# Review of nanobody substitutions against a GNAT family acetyltransferase

The target is an acetyltransferase (GNAT) family protein from Actinomycetes.

Target sequence: MHLEMTLIDSAAQSARWVQKPFGNTRGFNPNWWVGSAKSPAVWCSVTDAAMGEVARAQVKTRSLVGVAYPTRRVPVGGATEIHLLEVREDLRRGCRGIGRAVVAMLEEAFPGPLLALSLDATSDGFWRRLGWNEHDHEDAAGRRAEGARPPANLFESVRS

Starting nanobody, numbered sequentially rather than by an antibody scheme: QVKLQESGGGLVQPGESLTLSCAVSVRNFIARRMGWYRQAPGKQREMVASITIGGYRIYLDSVKGRFTVSRDNTKNTVKLQMNSLKPEDTAIYYCNAAININGERHDYWGQGTQVTVSS

Structure prediction before any mutation:
Amino acid sequence: MHLEMTLIDSAAQSARWVQKPFGNTRGFNPNWWVGSAKSPAVWCSVTDAAMGEVARAQVKTRSLVGVAYPTRRVPVGGATEIHLLEVREDLRRGCRGIGRAVVAMLEEAFPGPLLALSLDATSDGFWRRLGWNEHDHEDAAGRRAEGARPPANLFESVRS
Amino acid sequence: QVKLQESGGGLVQPGESLTLSCAVSVRNFIARRMGWYRQAPGKQREMVASITIGGYRIYLDSVKGRFTVSRDNTKNTVKLQMNSLKPEDTAIYYCNAAININGERHDYWGQGTQVTVSS
Repeated sequence: MHLEMTLIDSAAQSARWVQKPFGNTRGFNPNWWVGSAKSPAVWCSVTDAAMGEVARAQVKTRSLVGVAYPTRRVPVGGATEIHLLEVREDLRRGCRGIGRAVVAMLEEAFPGPLLALSLDATSDGFWRRLGWNEHDHEDAAGRRAEGARPPANLFESVRS
Repeated sequence: QVKLQESGGGLVQPGESLTLSCAVSVRNFIARRMGWYRQAPGKQREMVASITIGGYRIYLDSVKGRFTVSRDNTKNTVKLQMNSLKPEDTAIYYCNAAININGERHDYWGQGTQVTVSS
């Protein structure tokens, strides 16, 4: 697998909303950038020499994603968040290596630590297998005691 | 001590090519990542191209297809082949290396080399 990442600087595109950051490869959510382009972000396209575009990511560079997670300190000016990470639909089955490789590339491309919200058990498993630090939402214990759906788990990249 | 030394900058015409090179002098360590950043007057420093010890390459969109980054792990050297140069590529180019020392990641920078593409 010979992966290459292209960083698409959103500042160079300057529109407040709805910029088309990616080409027309099928098998990706066509609407991820709609309504989410109001904060500083870098869009990432990952290509393989044989398979073409295999993954996409969005990194928010001034995110407030950690503020509700008391075991995580949000730096002044916001955190670096992997907000979108998507492997092409036909490559998701039996191919755990692409997602892992993309995260490794993002860790090298952006100053750390990186944060990611996990919205379901499948993505929880992905981040746990990477060995990222897991942080509980401040409301998690209360919502669990009430039988409510727990808030999303926050994951943080391990840095030396 | 870690020292980075860039070479290969200069003045060229649009459409011409340059090769930047950077040697990383460090005892008993290999850089996890080496790469190139640039800074034009009045602008912030931006990553241009990067290559990890595992060979993953990361490029700024505006240079994709024109620039190629490569490394030689035995010499701890990183190169940037810059083809089809444009006036907007004019900047000081800085070599960068990320090295793990005692379990901590440190970033080191060269002094920069000027690339000027005449308009």

All structures and binding effects described here are computed, and none has been measured.

1. The first mutant is R33K+E104R. Binder R33, in CDR1, lies against target E108, forming a salt bridge with its side chain and a hydrogen bond with its backbone. Binder E104, in CDR3, has no lasting contact with the target. Per the model, the pair probably lowers affinity, so the starting design remains the running best. The mutant cannot be placed reliably on the target. Lysine may not reproduce arginine's geometry, or the charge reversal in CDR3 may be responsible, but the effects cannot be separated.

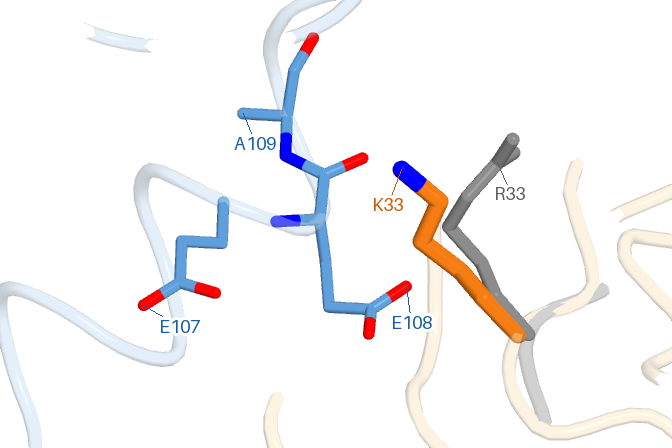
R33K overlaid on the earlier pose, with the old side chain in gray, the new one in orange, and target E107, E108 and A109 in blue. Here and below, any dashes link polar atoms that lie close in one sampled model; a bond that most other predictions lack is treated as absent in the text.

2. E104L alone replaces that CDR3 glutamate, which has no stable target partner, with a hydrophobic residue. Relative to the running best, predicted binding deteriorates, and the substitution is dropped. No dependable bound arrangement emerges, and the contacts of E104 do not explain the loss.

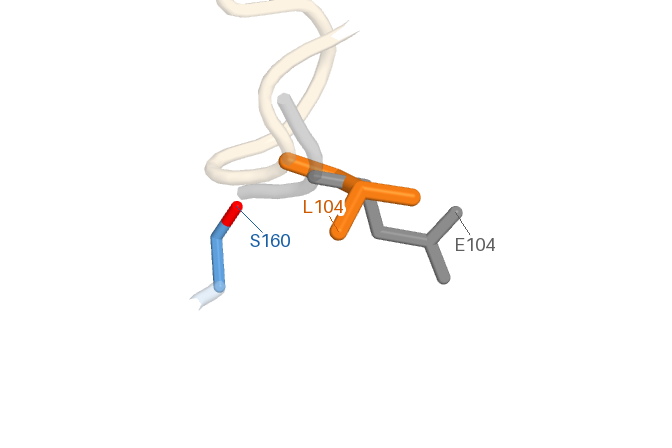
E104L overlaid on the earlier pose, with target S160.

3. Y59H+G103L alters CDR2 and CDR3. Binder Y59 rests its side chain on target E4, while its backbone hydrogen-bonds to those of M5 and L7 in the same target strand. Binder G103 makes no regular contact. The modelled complex is likely looser than with the running best, and neither substitution is kept. Its geometry is uncertain. A smaller ring may cover E4 less well, or leucine may restrict a loop shape that glycine allows.

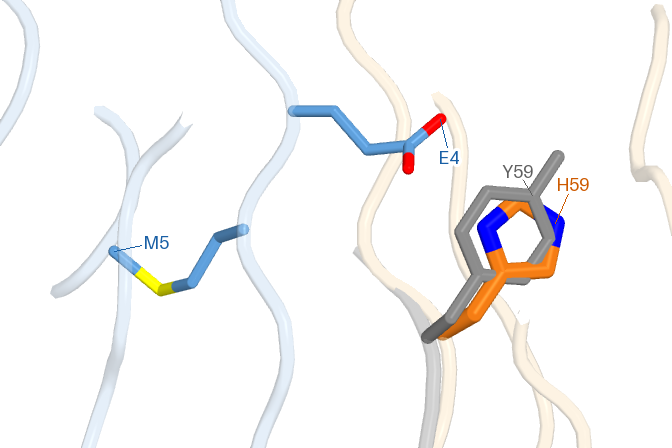
Y59H superimposed on the earlier pose, with target E4 and M5.

4. I58M changes a CDR2 residue that sits against target M5 and L7 on the strand and A109 on a helix. The variant is predicted to bind the target worse and is set aside. The model finds no clear way to dock it. Methionine is also hydrophobic, so the loss suggests that this patch depends on shape, with compact, branched isoleucine fitting better than a longer, flexible chain.

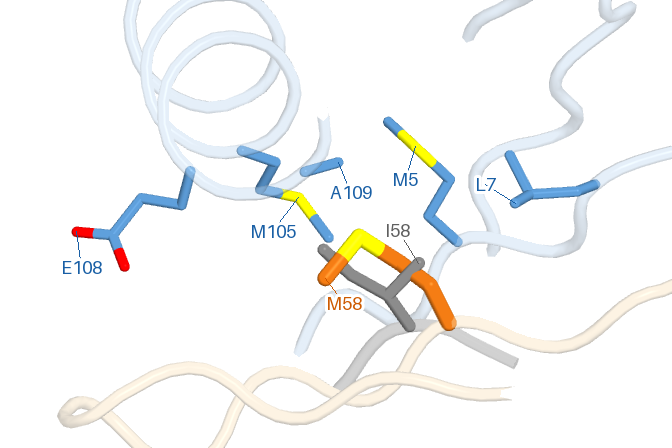
I58M with target M5, L7, M105, E108 and A109.

5. The binder is changed by R32N+I58Y. Its R32, in CDR1, forms a salt bridge with target E108, and I58 occupies the patch of target M5, L7 and A109. What follows for computed binding is impairment, and the starting design stays. The new contacts cannot be assigned with confidence. Tyrosine may be too bulky for the patch, consistent with a need for isoleucine's shape, although the removal of the R32 charge could also contribute.

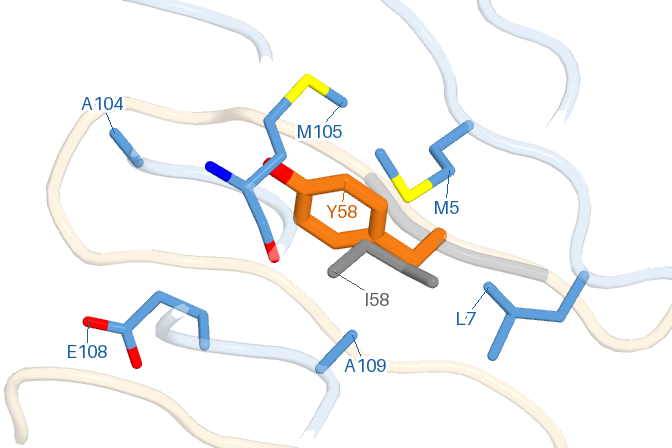
I58Y overlaid on the earlier pose, with target M5, L7, A104, M105, E108 and A109.

6. Y59L removes the aromatic ring that lies on target E4, at a position whose backbone pairs with target M5 and L7. Checked in silico, it looks like a downgrade and is not carried forward. No well-defined complex is obtained. Leucine can in principle make the same backbone hydrogen bonds, so the tyrosine side chain probably matters, either by covering E4 or by holding this binder segment in shape.

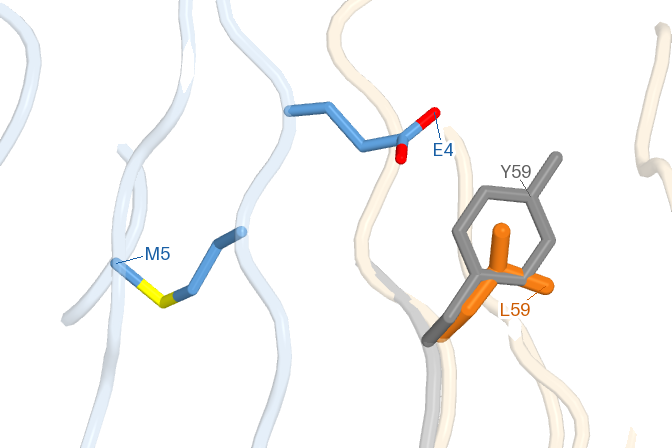
Y59L superimposed on the earlier pose, with target E4 and M5.

7. R33G+G103N removes the CDR1 side chain that grips target E108 and adds a small polar one at a CDR3 position with no regular contact. Per the model, the pair probably boosts affinity by a large margin, and it becomes the running best. Binder G33 only grazes E108, and N103 only grazes target R159. Binder R32 loses its salt bridge to E108, but CDR2 gains packing: S50 on target E108, T52 on target M105 and Y56 on target A101. Removing the bulky arginine plausibly lets CDR2 settle against the helix, though neither substitution is tested alone.

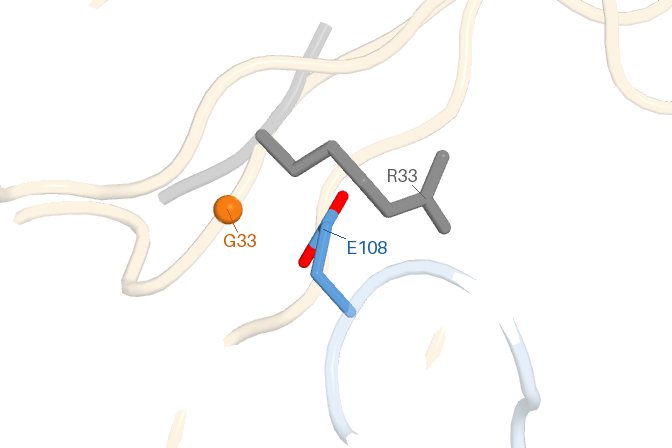
R33G with target E108.

8. R105D reverses a charge in CDR3. In the running best, binder R105 hydrogen-bonds to the backbone of target E107, lies against target R159 and pairs with it backbone to backbone. Predicted binding deteriorates sharply, so arginine stays. The mutant has no reliable placement. Aspartate is probably too short to reach the E107 backbone, and it would bring negative charge toward the acidic target residues E107 and E108.

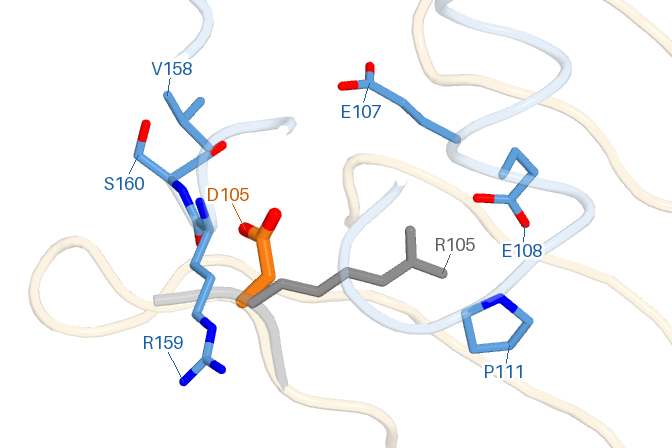
R105D overlaid on the earlier pose, with target E107, E108, P111 and V158 to S160.

9. R105A+D107L trims the arginine that touches target E107 and R159, and puts leucine in place of binder D107, a CDR3 residue that only brushes target P111. The computed complex is likely far looser than with the running best, and both substitutions are discarded. Its contacts are unresolved. Alanine adds no negative charge, so losing arginine's reach and hydrogen bonding may be harmful in itself, though the leucine could share the blame.

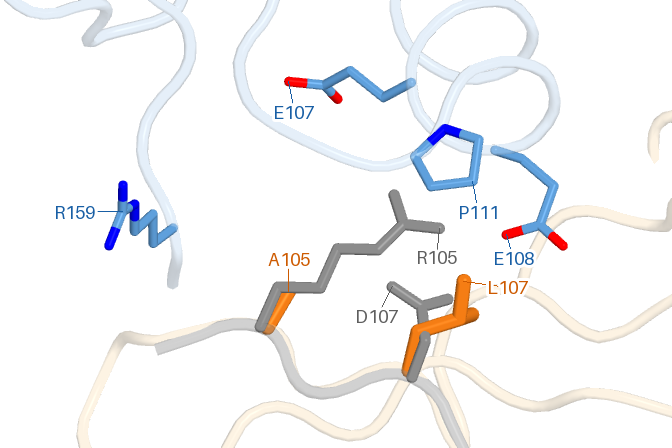
R105A+D107L superimposed on the earlier pose, with target E107, E108, P111 and R159.

10. T52L enlarges a CDR2 residue that rests on M105 and E108 of the target helix. This variant is expected to bind the target better, and it becomes the running best. L52 keeps both contacts and also reaches target A104. Elsewhere, binder R105 gains a hydrogen bond to the E108 backbone but stops packing against target R159, and binder S50 no longer packs against E108. The likely benefit is that a larger, nonpolar side chain covers more of the hydrophobic surface formed by target A104 and M105.

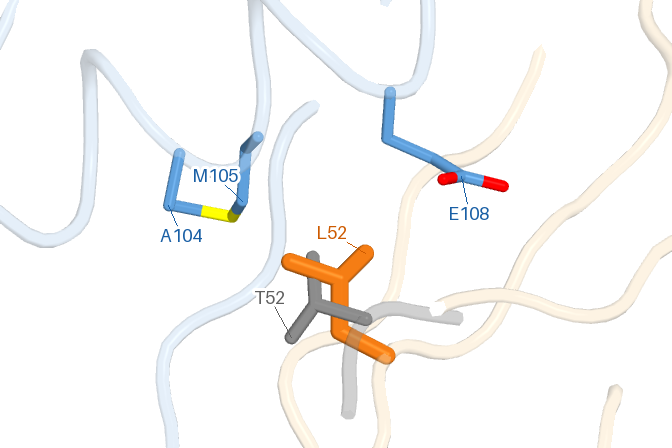
T52L with target A104, M105 and E108.

11. N96S+D107Q alters both ends of CDR3. Binder N96 has only a marginal contact with target E108, and binder D107 now has no consistent partner. In silico the pair looks like an upgrade, and it is adopted into the running best. S96 has no lasting target contact, while Q107 lies against target P111. The binder's framework Y37 also meets P111 and hydrogen-bonds to the E108 backbone, a bond that binder R105 gives up, and S50 returns to E108. A smaller residue at 96 and less negative charge near an acidic helix may allow a closer approach, but the credit cannot be divided.

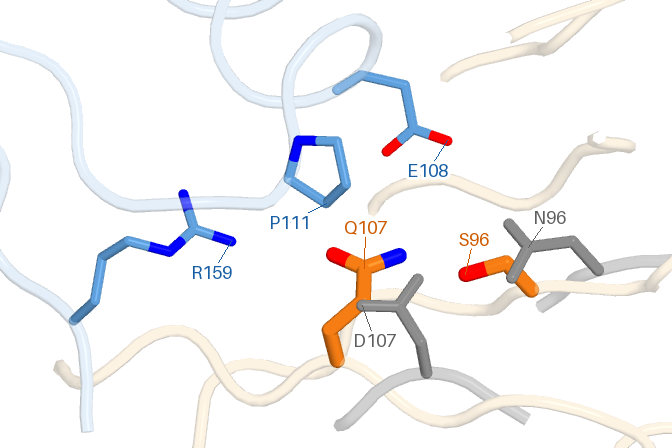
N96S+D107Q with target E108, P111 and R159.

12. G33Q puts a long, neutral, polar side chain where the binder's glycine only skims target E108. Per the model, it probably lowers affinity greatly, and glycine is retained. Q33 packs against E108, and binder R32 regains its salt bridge there. However, binder Y37 loses both E108 and P111, and framework M47 leaves target L7. This isolated change suggests that bulk at position 33 shifts the binder, trading valuable framework contacts for local ones.

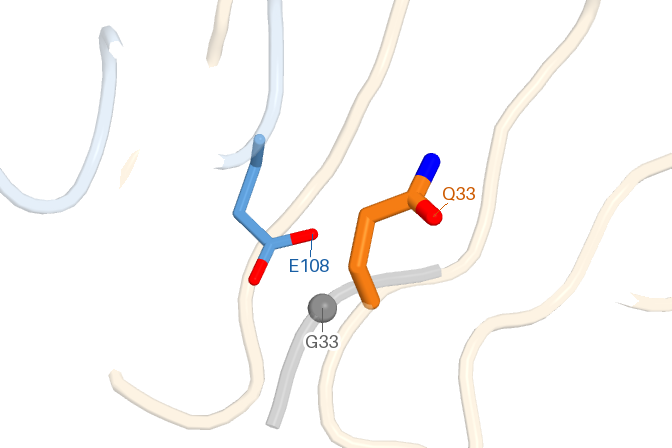
G33Q with target E108.

13. Y56F+R57L changes neighbors in CDR2. Binder Y56 lies against target L3, A101 and M105, and the backbone of R57 hydrogen-bonds to those of target L3 and M5. Relative to the running best, predicted binding is essentially unchanged, and the pair is not adopted. F56 keeps the ring's contacts and adds target M1, while L57 keeps the backbone bonds and adds packing on target E4. The ring at 56 and the backbone at 57 seem to matter more than the hydroxyl or the charge.

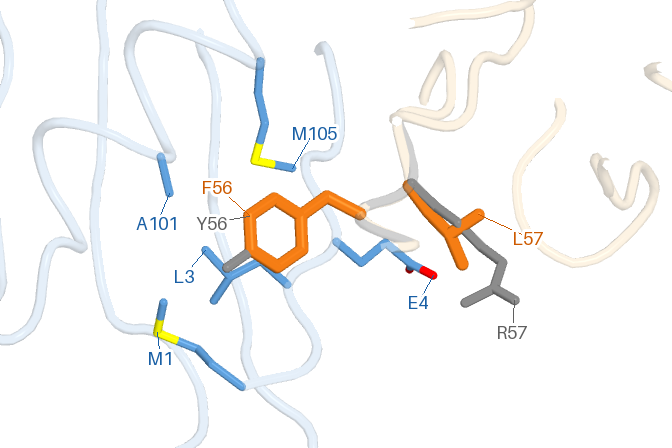
Y56F+R57L with target M1, L3, E4, A101 and M105.

14. G55F+A98P replaces a CDR2 glycine that has no regular target contact and a CDR3 alanine that lightly touches target E108. The modelled complex is likely much looser than with the running best, which stands. F55 finds no partner, and P98 still only brushes E108. Binder R105 loses its salt bridge with E108 and its packing on target E107, and binder M47 loses contact with E108. The damage appears indirect: either removing a glycine or introducing a proline could distort a loop that positions other residues.

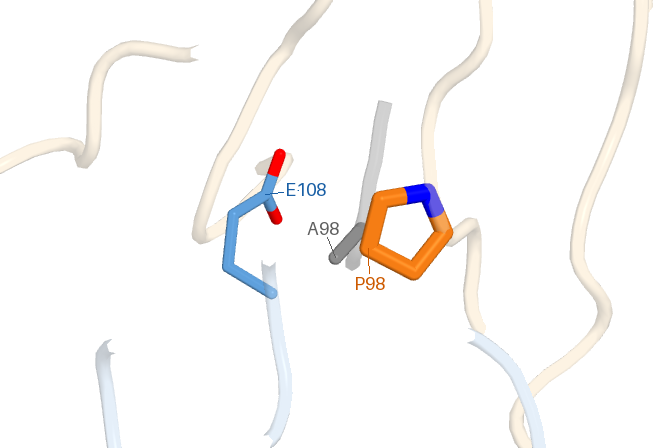
A98P with target E108.

15. The binder is changed by G33R+R105S. Its G33 only skims target E108. Its R105 packs against target E107 and R159, despite the latter's like charge, forms a salt bridge with E108, and hydrogen-bonds to the backbones of target E107 and S160. What follows for predicted binding is severe impairment, and the mutant is rejected. R33 recovers its original hold on E108 and R32 its salt bridge, but S105 merely grazes S160. As with G33Q, binder Y37 loses target E108 and P111, and M47 loses target L7. That repetition points to bulk at 33, probably compounded by the missing R105 contacts.

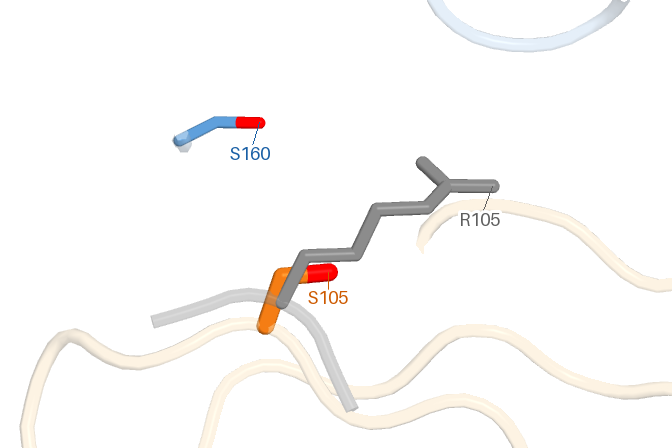
R105S with target S160, the earlier binder overlaid on the new pose.

The best design overall is mutant 11, which carries R33G+T52L+N96S+G103N+D107Q. It is predicted to bind far better than the starting nanobody, and its interface is modelled with confidence.

Final sequence: QVKLQESGGGLVQPGESLTLSCAVSVRNFIARGMGWYRQAPGKQREMVASILIGGYRIYLDSVKGRFTVSRDNTKNTVKLQMNSLKPEDTAIYYCSAAININNERHQYWGQGTQVTVSS

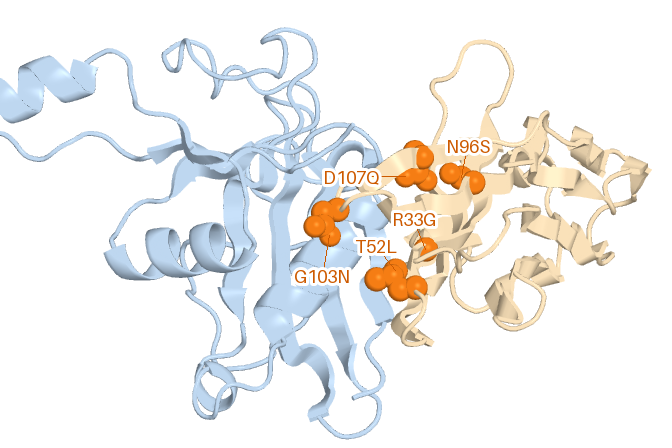
The whole final complex, with the target in pale blue, the binder in pale orange and the side chains that differ from the start as orange spheres.

The predictions favor a binder that pairs with the target's N-terminal strand while fitting closely against the helix from A101 to A109. Binder R57, Y59 and D61 supply backbone hydrogen bonds to target L3, M5 and L7, supported by binder K64 at target E4 and T6. The preferred side chains in this part of the binder are leucine at 52, an aromatic ring at 56, isoleucine at 58 and tyrosine at 59, while 57 appears tolerant.

Around target E108 and P111, the predictions favor glycine at binder position 33, which seems to let framework Y37 and M47 engage, and a long, positive arginine at 105. Neutral, polar S96, N103 and Q107 belong to the best design, although each is supported only as part of a pair. The changes to avoid are long side chains at binder 33, even when they add salt bridges to target E108, short or acidic ones at 105, methionine at 58, and leucine at 59 or 104. Substitutions that may constrain the loops, such as G55F+A98P, are also disfavored even where the residues hardly meet the target.